# Substitutions in a minibinder against a Fibrobacter DUF4258 protein

The target was a DUF4258 domain-containing protein from an unclassified Fibrobacter.

Target sequence: MEYFTEHAMKRLAQRQIDKRLVLLCQKYGKRVRTNHGRYLLRKEDVPHYELIGASPALKSHVEKQLPICCVFDGEDGCITAFRVNNRINKTRS

Starting binder, 91 residues: SEEELRELLREARRVLRALDRGEPVSIEDVVKIIKLEIRLPIVEGVPSSRLLEYIKYLESLAKKDEKKFRKHARQQMKLIIRMTKKKLAKQ

Predicted starting complex, target first:
């Protein structure tokens, strides 16, 4: 991924979404079939090997900020991202 | 190569089916599949050293915690299947 739009950066800050989670969504996110360019990343979609050696902050954000939906401009850029409804993330315990 | 990607897909599916059916799955089978994944990058930006570390983690789980081993193995097989299919579609 090459860039974040100015709009995307503002939304990440407003919505308290770590940019690194958006990068994980580009790699591992699942396409939302009813929307163009939208990808869903849930906590269970993050492979364990991405967490090996990850900072405590990133591990915490994986636990607390997911799931997210990201909108990408092809493979090159992120247009926006937002948190998804807690009903989807029922495996919190 | 495309043939190697098809082999990876076939093997990952076989192990996933065994896991889902509750059948025995050896750590050796899982390691063999991940070593094939290392030769065939299916996700950009994942260094082979990270996957080698993951193999060591899975080997430890297979000795200490069979349920957790099966959980992580299942997650890995599903990821391999999805990413390999995606790469084959680009061929």
């Amino acid at each position: 991924m090459e860039y974040f739009t100015e709009h995307a950066m503002k939304r990440l800050a407003q919505r308290q979404i770590d940019k690194r989670l958006v990068l994980l969504c580009q790699k591992y996110g699942k396409r939302v079939r009813t929307n163009h360019g939208r990808y869903l990343l849930r906590k269970e979609d993050v492979p364990h090997y991405e967490l090996i050696g990850a900072s405590p902050a990133l591990k915490s954000h994986v636990e607390k900020q997911l799931p997210i939906c990201c909108v990408f401009d092809g493979e090159d850029g992120c247009i926006t991202a937002f948190r998804v409804n807690n009903r989807i993330n029922k495996t919190r315990s | 190569s495309e043939e190697e990607l098809r082999e990876l897909l076939r093997e990952a599916r076989r192990v996933l089916r065994a896991l889902d059916r509750g059948e025995p799955v050896s750590i050796e089978d899982v390691v063999k599949i991940i070593k094939l994944e290392i030769r065939l990058p299916i996700v950009e930006g994942v260094p082979s050293s990270r996957l080698l570390e993951y193999i060591k983690y899975l080997e430890s789980l297979a000795k200490k915690d069979e349920k957790k081993f099966r959980k992580h193995a299942r997650q890995q097989m599903k990821l391999i299947i999805r990413m390999t299919k995606k790469k084959l579609a680009k061929q």

All structures here were predicted, and each effect came from comparing computed interfaces, with nothing measured.

## Helix 4 and the target's Y28

For binding to the target, M83F was predicted to be beneficial. The methionine, in the binder's helix 4, had rested against the target's Y28, and the phenylalanine did the same. A flat, rigid ring probably made a better partner for the tyrosine than a flexible chain. This mutant became the current lead.

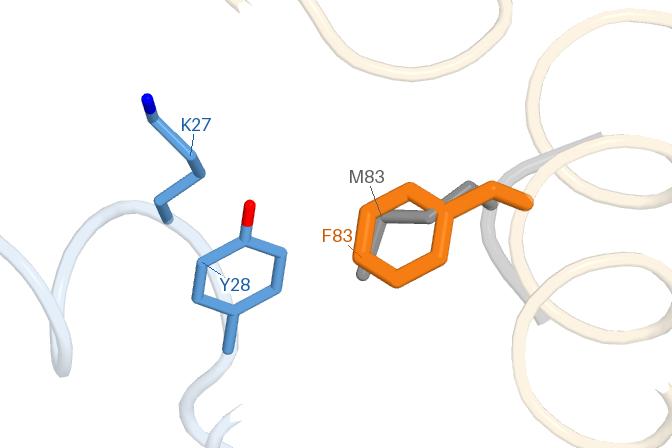
M83F beside target K27 and Y28, with the old side chain in gray, the new one in orange and target residues in blue. Each close-up shows one of several predicted models, with close polar atoms joined by dashes; the description keeps to bonds found in a majority of the models.

In this binder, Y54L/Q76R/R82K sharply reduced predicted binding, and no reliable pose emerged. In the lead, Y54 of helix 3 lay against target H48, Y49 and I52. On helix 4, Q76 touched target Y49, while R82 hydrogen-bonded to the backbone of target Y28 and G29 and leaned on K30. Losing a ring, adding a charge or giving up arginine's forked head could each have mattered.

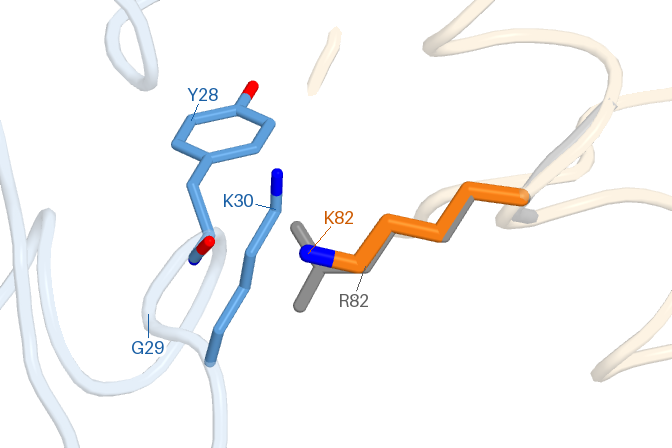
R82K near target Y28, G29 and K30, with the mutant laid onto the earlier design's pose.

## Along the target's P47 to E50

Computed affinity following R50K turned out higher. Both side chains, on helix 3, packed against target Y49 and formed a salt bridge with target E50, so the contacts did not explain the gain. Lysine's smaller charged tip may simply have fitted more easily. K50 joined F83 in the current lead.

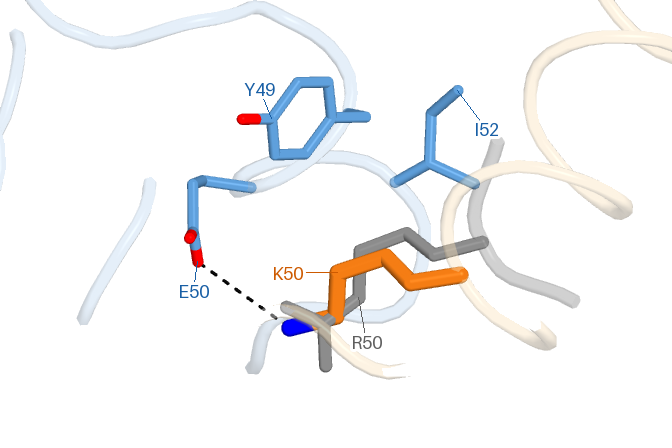
R50K with target Y49, E50 and I52.

For the L79F mutant, the modelled interface bound worse. The leucine on helix 4 had reached both Y28 and P47 of the target. The phenylalanine kept P47 but exchanged Y28 for D45 and V46, and the binder's Q75 lost its own packing on P47. The ring seemed too bulky to occupy this spot without disturbing a neighbour.

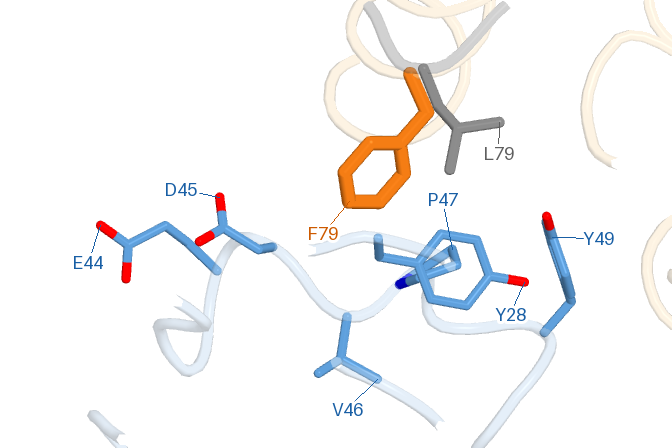
L79F among target Y28, E44, D45, V46, P47 and Y49.

The Q75F mutant was also predicted to bind the target less well. This helix 4 glutamine had hydrogen-bonded to the backbone of target V46 and H48, whereas phenylalanine retained only the packing on P47. The binder also lost K50's contact with target Y49 and Y57's hydrogen bond to target H48. Exposed backbone here probably needed a polar partner.

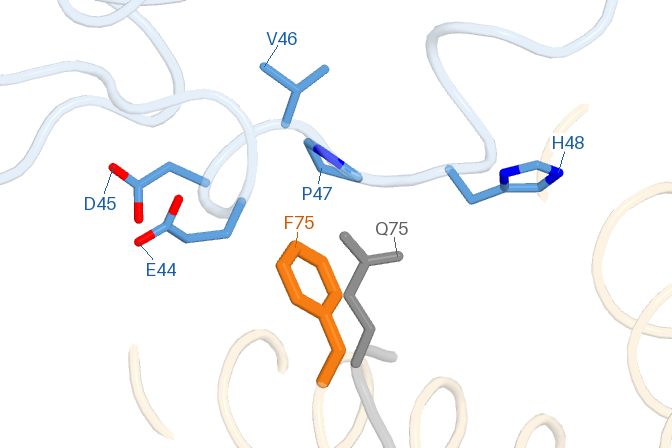
Q75F beside the target stretch from E44 to H48.

## The binder loop before helix 3

The complex bearing V43I/E44M/V46M was expected to be far looser than with the current lead, and it could not be modelled with confidence. In the lead's loop, V43 sat on target Y28, V46 sat on target Y49, and E44 only grazed target K27. Both valines gave way to larger residues, which may have crowded the tyrosines, although the loss of the glutamate could also have contributed.

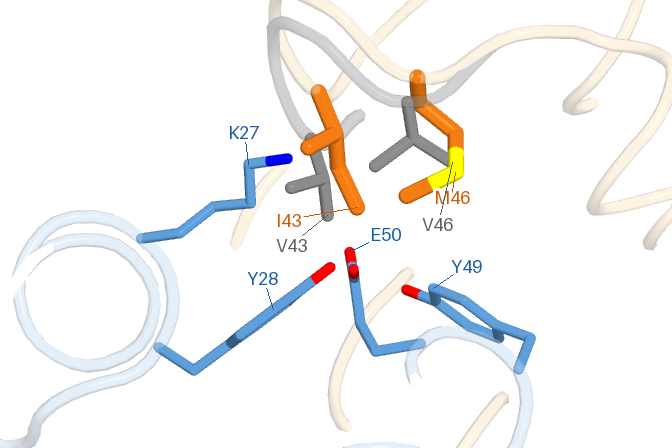
V46M and V43I with target K27, Y28, Y49 and E50.

E44D/V46W/Q75S was very harmful to predicted binding and again left no dependable pose. Aspartate kept the loop's negative charge, but tryptophan put a double ring where a small valine had met target Y49. Serine was probably too short to repeat Q75's bonds to the target backbone. These effects could not be separated.

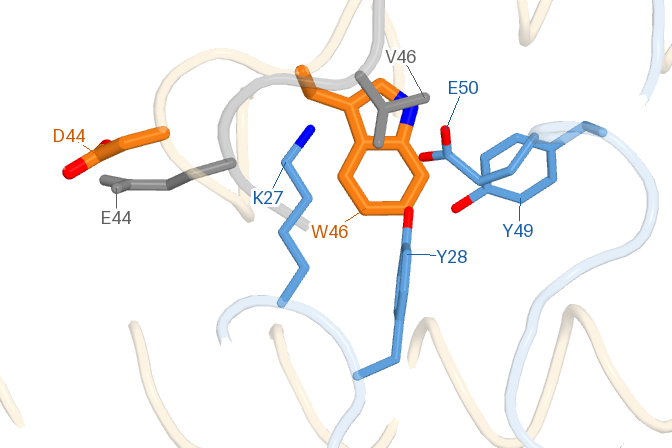
V46W and E44D near target K27, Y28, Y49 and E50.

## Packing on the target's two tyrosines

In the model, F83H reduced binding drastically, with no credible placement of the binder. Histidine kept a ring at the position facing target Y28, but a smaller and much more polar one. Since methionine had been tolerated and phenylalanine preferred, the site appeared to need hydrophobic surface more than a ring as such.

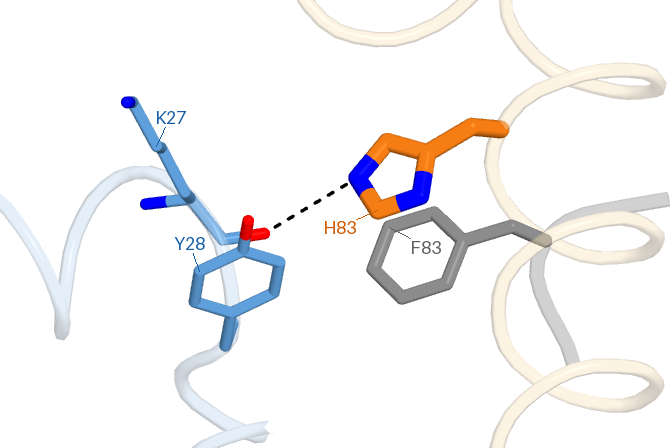
F83H next to target K27 and Y28.

Predicted affinity following K50F/R82L/F83I came out far lower, and the pose was uncertain. The substitutions removed the lysine that paired with target E50, the arginine that bonded to the backbone of target Y28 and G29, and the ring on Y28. Extra hydrophobic side chains were unlikely to replace those polar interactions, but no one change could be blamed.

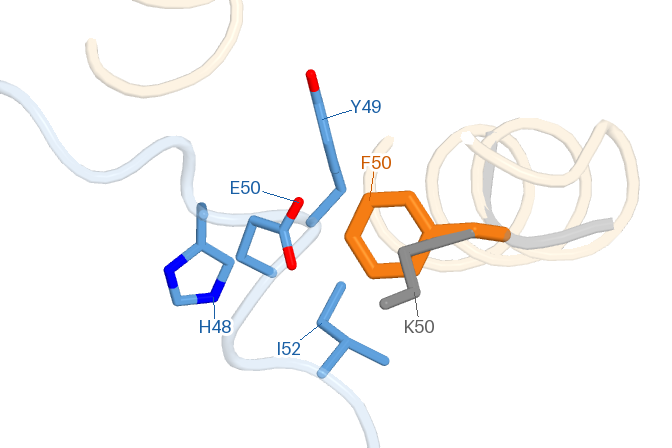
K50F with target H48, Y49, E50 and I52, the mutant superposed on the earlier design's pose.

For the Y54R mutant, the computed interface bound much worse and had no well-defined arrangement. The tyrosine had spanned three target side chains, H48, Y49 and I52. A flexible, charged arginine was probably a poor substitute for that broad aromatic face. This result also suggested that Y54L could have contributed to the earlier triple mutant's decline.

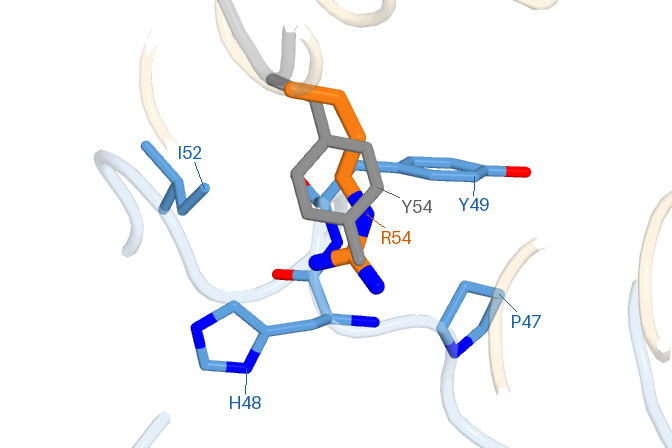
Y54R with target P47, H48, Y49 and I52, shown on the earlier design's pose.

## The loop and helix 3

The E44M/G45L/E53Q mutant probably bound the target much more weakly, going by the prediction. The binder's G45 had made a backbone hydrogen bond to target K27, which the leucine merely brushed, and M44 only skimmed target K27 and Y49. On helix 3, Q53 gained packing on target I52, while the binder's Q75 found the backbone of target E44.

Against those gains, the binder's V43 came off target Y28, K50 off Y49, and Y54 off I52. Glycine allows backbone angles that leucine resists, so a reshaped loop was a plausible cause, though G45L was never tried alone.

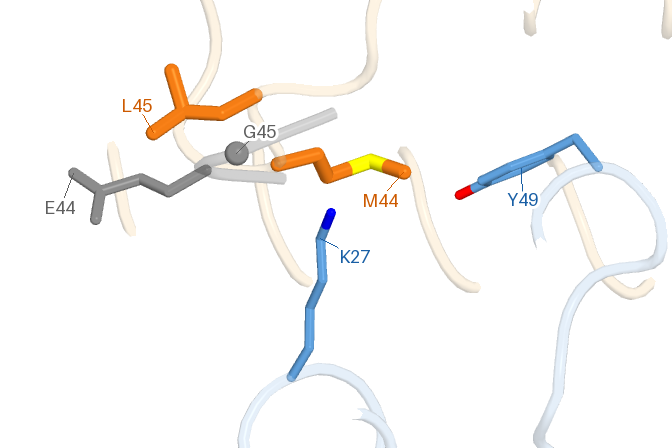
G45L and E44M beside target K27 and Y49.

With L51W, the predicted complex was much looser than with the current lead. Like the leucine, the tryptophan on helix 3 packed against target Y49, but its neighbours shifted. K50 lost both Y49 and its salt bridge to target E50, bonding to that residue's backbone instead, and Y57 lost its hydrogen bond to target H48. A new backbone hydrogen bond from the binder's E44 to target K27 did not compensate. The large indole probably pushed the helix out of position.

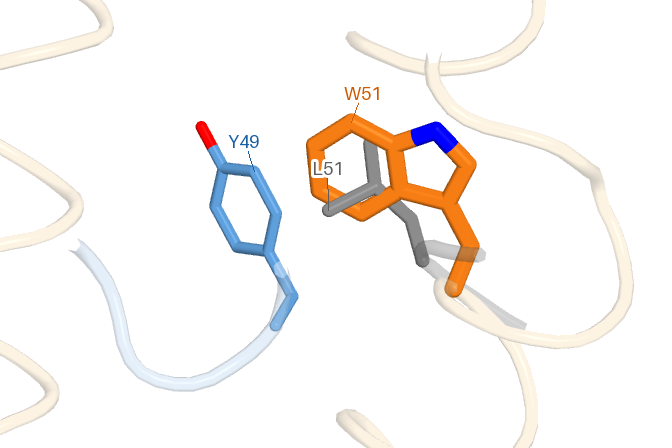
L51W against target Y49.

## Helices 3 and 4 across the target's E44 to I52

Q75M/L79M/R82K was strongly detrimental to computed binding, and no trustworthy pose was found. All three substitutions lay on helix 4. Methionine could not reproduce Q75's hydrogen bonds to the target backbone, L79's branched contact with target Y28 and P47 gave way to a flexible chain, and lysine offered fewer donors than R82. Their individual shares remained unknown.

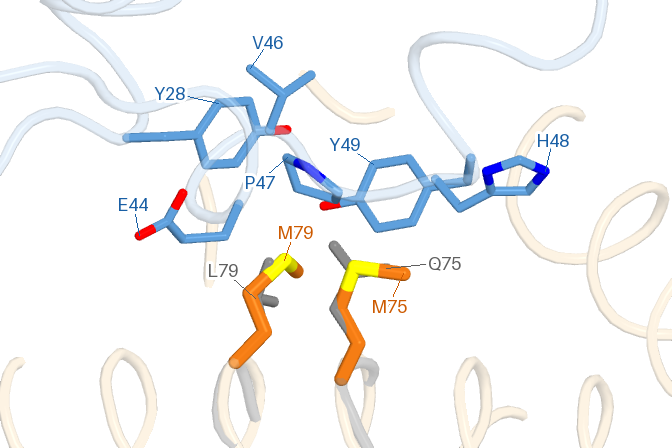
Q75M and L79M with target Y28, E44 and V46 through Y49, the mutant overlaid on the earlier design's pose.

E53H did not appreciably alter predicted binding. The glutamate on helix 3 had made no consistent contact with the target, and the histidine only just reached target I52. The position seemed to lie on the rim, where neither side chain contributed much, and the current lead kept E53.

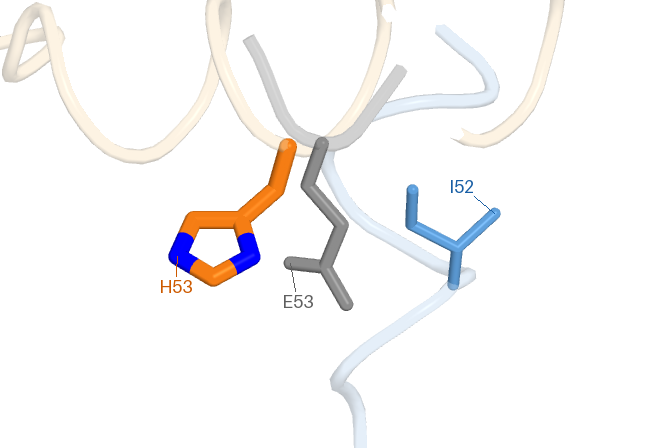
E53H near target I52.

Modelled affinity following E53W/Q76R/L79M dropped steeply, leaving the binder without a convincing pose. Tryptophan added bulk at the rim, arginine brought a charge to Q76's contact with target Y49, and methionine replaced the leucine on target Y28 and P47. Both Q76R and L79M had appeared in earlier poorly rated mutants, but always with other substitutions.

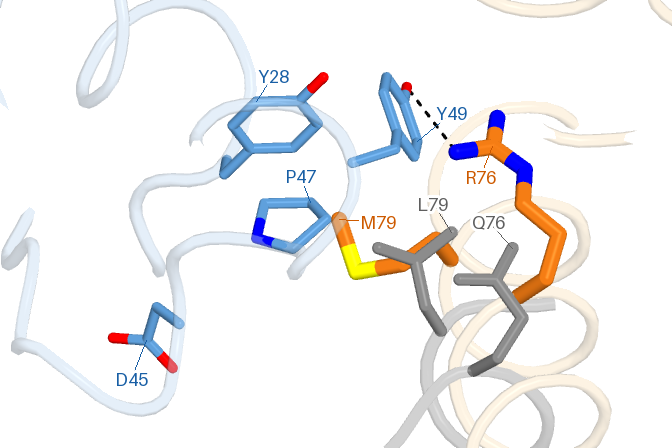
L79M and Q76R with target Y28, D45, P47 and Y49.

The K50I interface was predicted to bind worse. Isoleucine preserved the packing on target Y49 but could not form the salt bridge to target E50. As a single substitution, it gave the clearest indication that the positive charge mattered here, alongside the hydrocarbon part of the side chain.

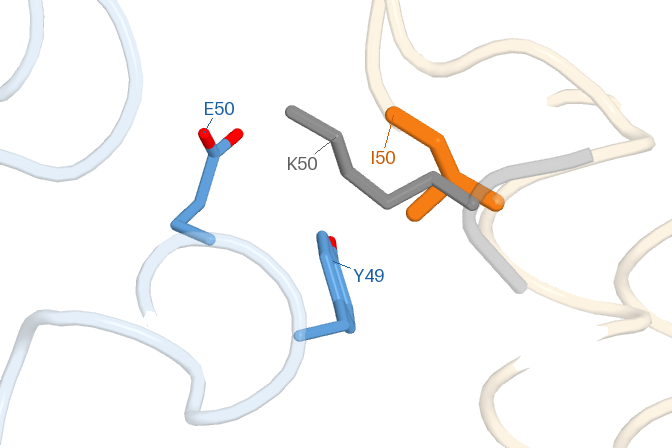
K50I beside target Y49 and E50.

The E44L/L79M/R82K mutant was expected to bind the target far more weakly, and its placement was unreliable. The loop glutamate had hardly touched target K27, so the more direct losses were probably L79's packing and R82's bonds to the target backbone. Still, a longer-range attraction between that glutamate and K27 could not be excluded.

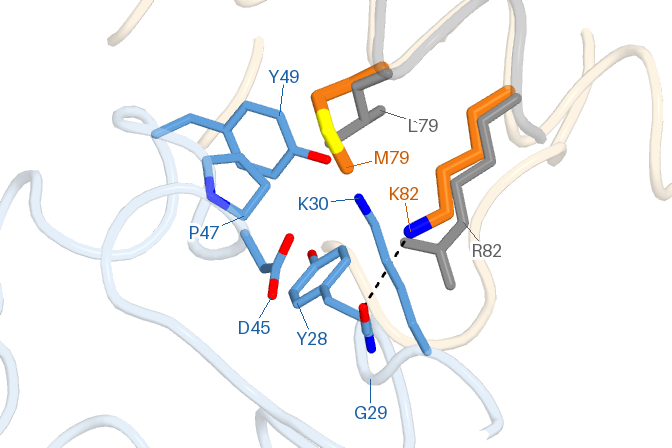
L79M and R82K among target Y28, G29, K30, D45, P47 and Y49.

The complex bearing E53N/Y54F/Q75H was likely tighter than with the current lead, according to the model. N53 lightly touched target I52, and F54 kept all three of the tyrosine's partners, target H48, Y49 and I52, suggesting that the hydroxyl was dispensable. H75 hydrogen-bonded to the backbone of target E44, in place of glutamine's bonds to V46 and H48.

Elsewhere, K50 added packing on target E50 but came near the like-charged target K27, L79 traded target Y28 for D45, and Y57 lost its hydrogen bond to target H48. No one substitution could be credited with the net gain, and all three were carried forward.

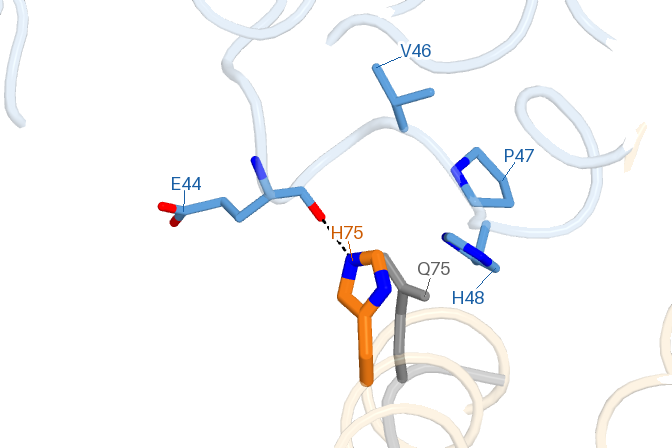
Q75H with target E44, V46, P47 and H48.

## The whole interface

The best design carried R50K/E53N/Y54F/Q75H/M83F. It had a confidently modelled interface and was predicted to bind far better than the starting binder.

Final sequence: SEEELRELLREARRVLRALDRGEPVSIEDVVKIIKLEIRLPIVEGVPSSKLLNFIKYLESLAKKDEKKFRKHARHQMKLIIRFTKKKLAKQ

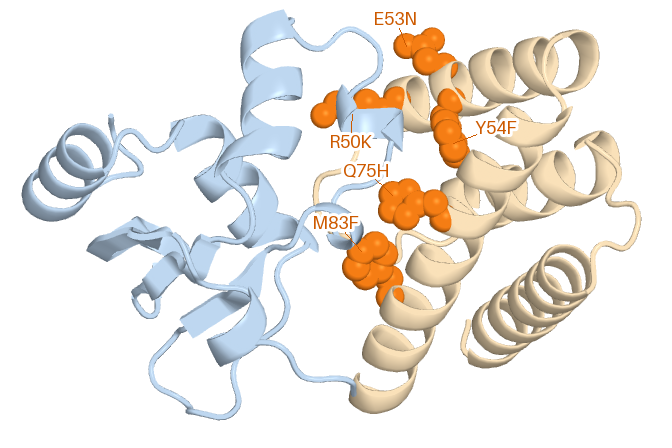
The whole final complex, with the target pale blue, the binder pale orange and side chains that differ from the start as orange spheres.

The predictions favored close hydrophobic packing around the target's Y28 and Y49. On the binder, that meant phenylalanine at 83 and V43 against Y28, V46 and L51 against Y49, and an aromatic ring at 54 across H48, Y49 and I52. Leucine at 79 covered target P47. The binder's Y57 and H72 flanked target H48 and its Q76 met Y49, although none of these three was tested alone.

Around that packing, the models preferred specific polar partners. Position 50 needed a positive charge for target E50, with lysine ahead of arginine, and position 75 suited a side chain able to hydrogen-bond to the target backbone, such as glutamine or histidine. The binder's R82 ended up bonded to the backbone of target Y28 and paired with target D45, while G45 kept its backbone bond to target K27. Both looked worth retaining, though each was only replaced in combination. Position 53 appeared more forgiving.

The predictions argued against bulky rings at 51 and 79, histidine at 83, arginine at 54, and purely hydrophobic side chains at 50 and 75. Less certainly, they also discouraged enlarging the small residues of the binder's loop.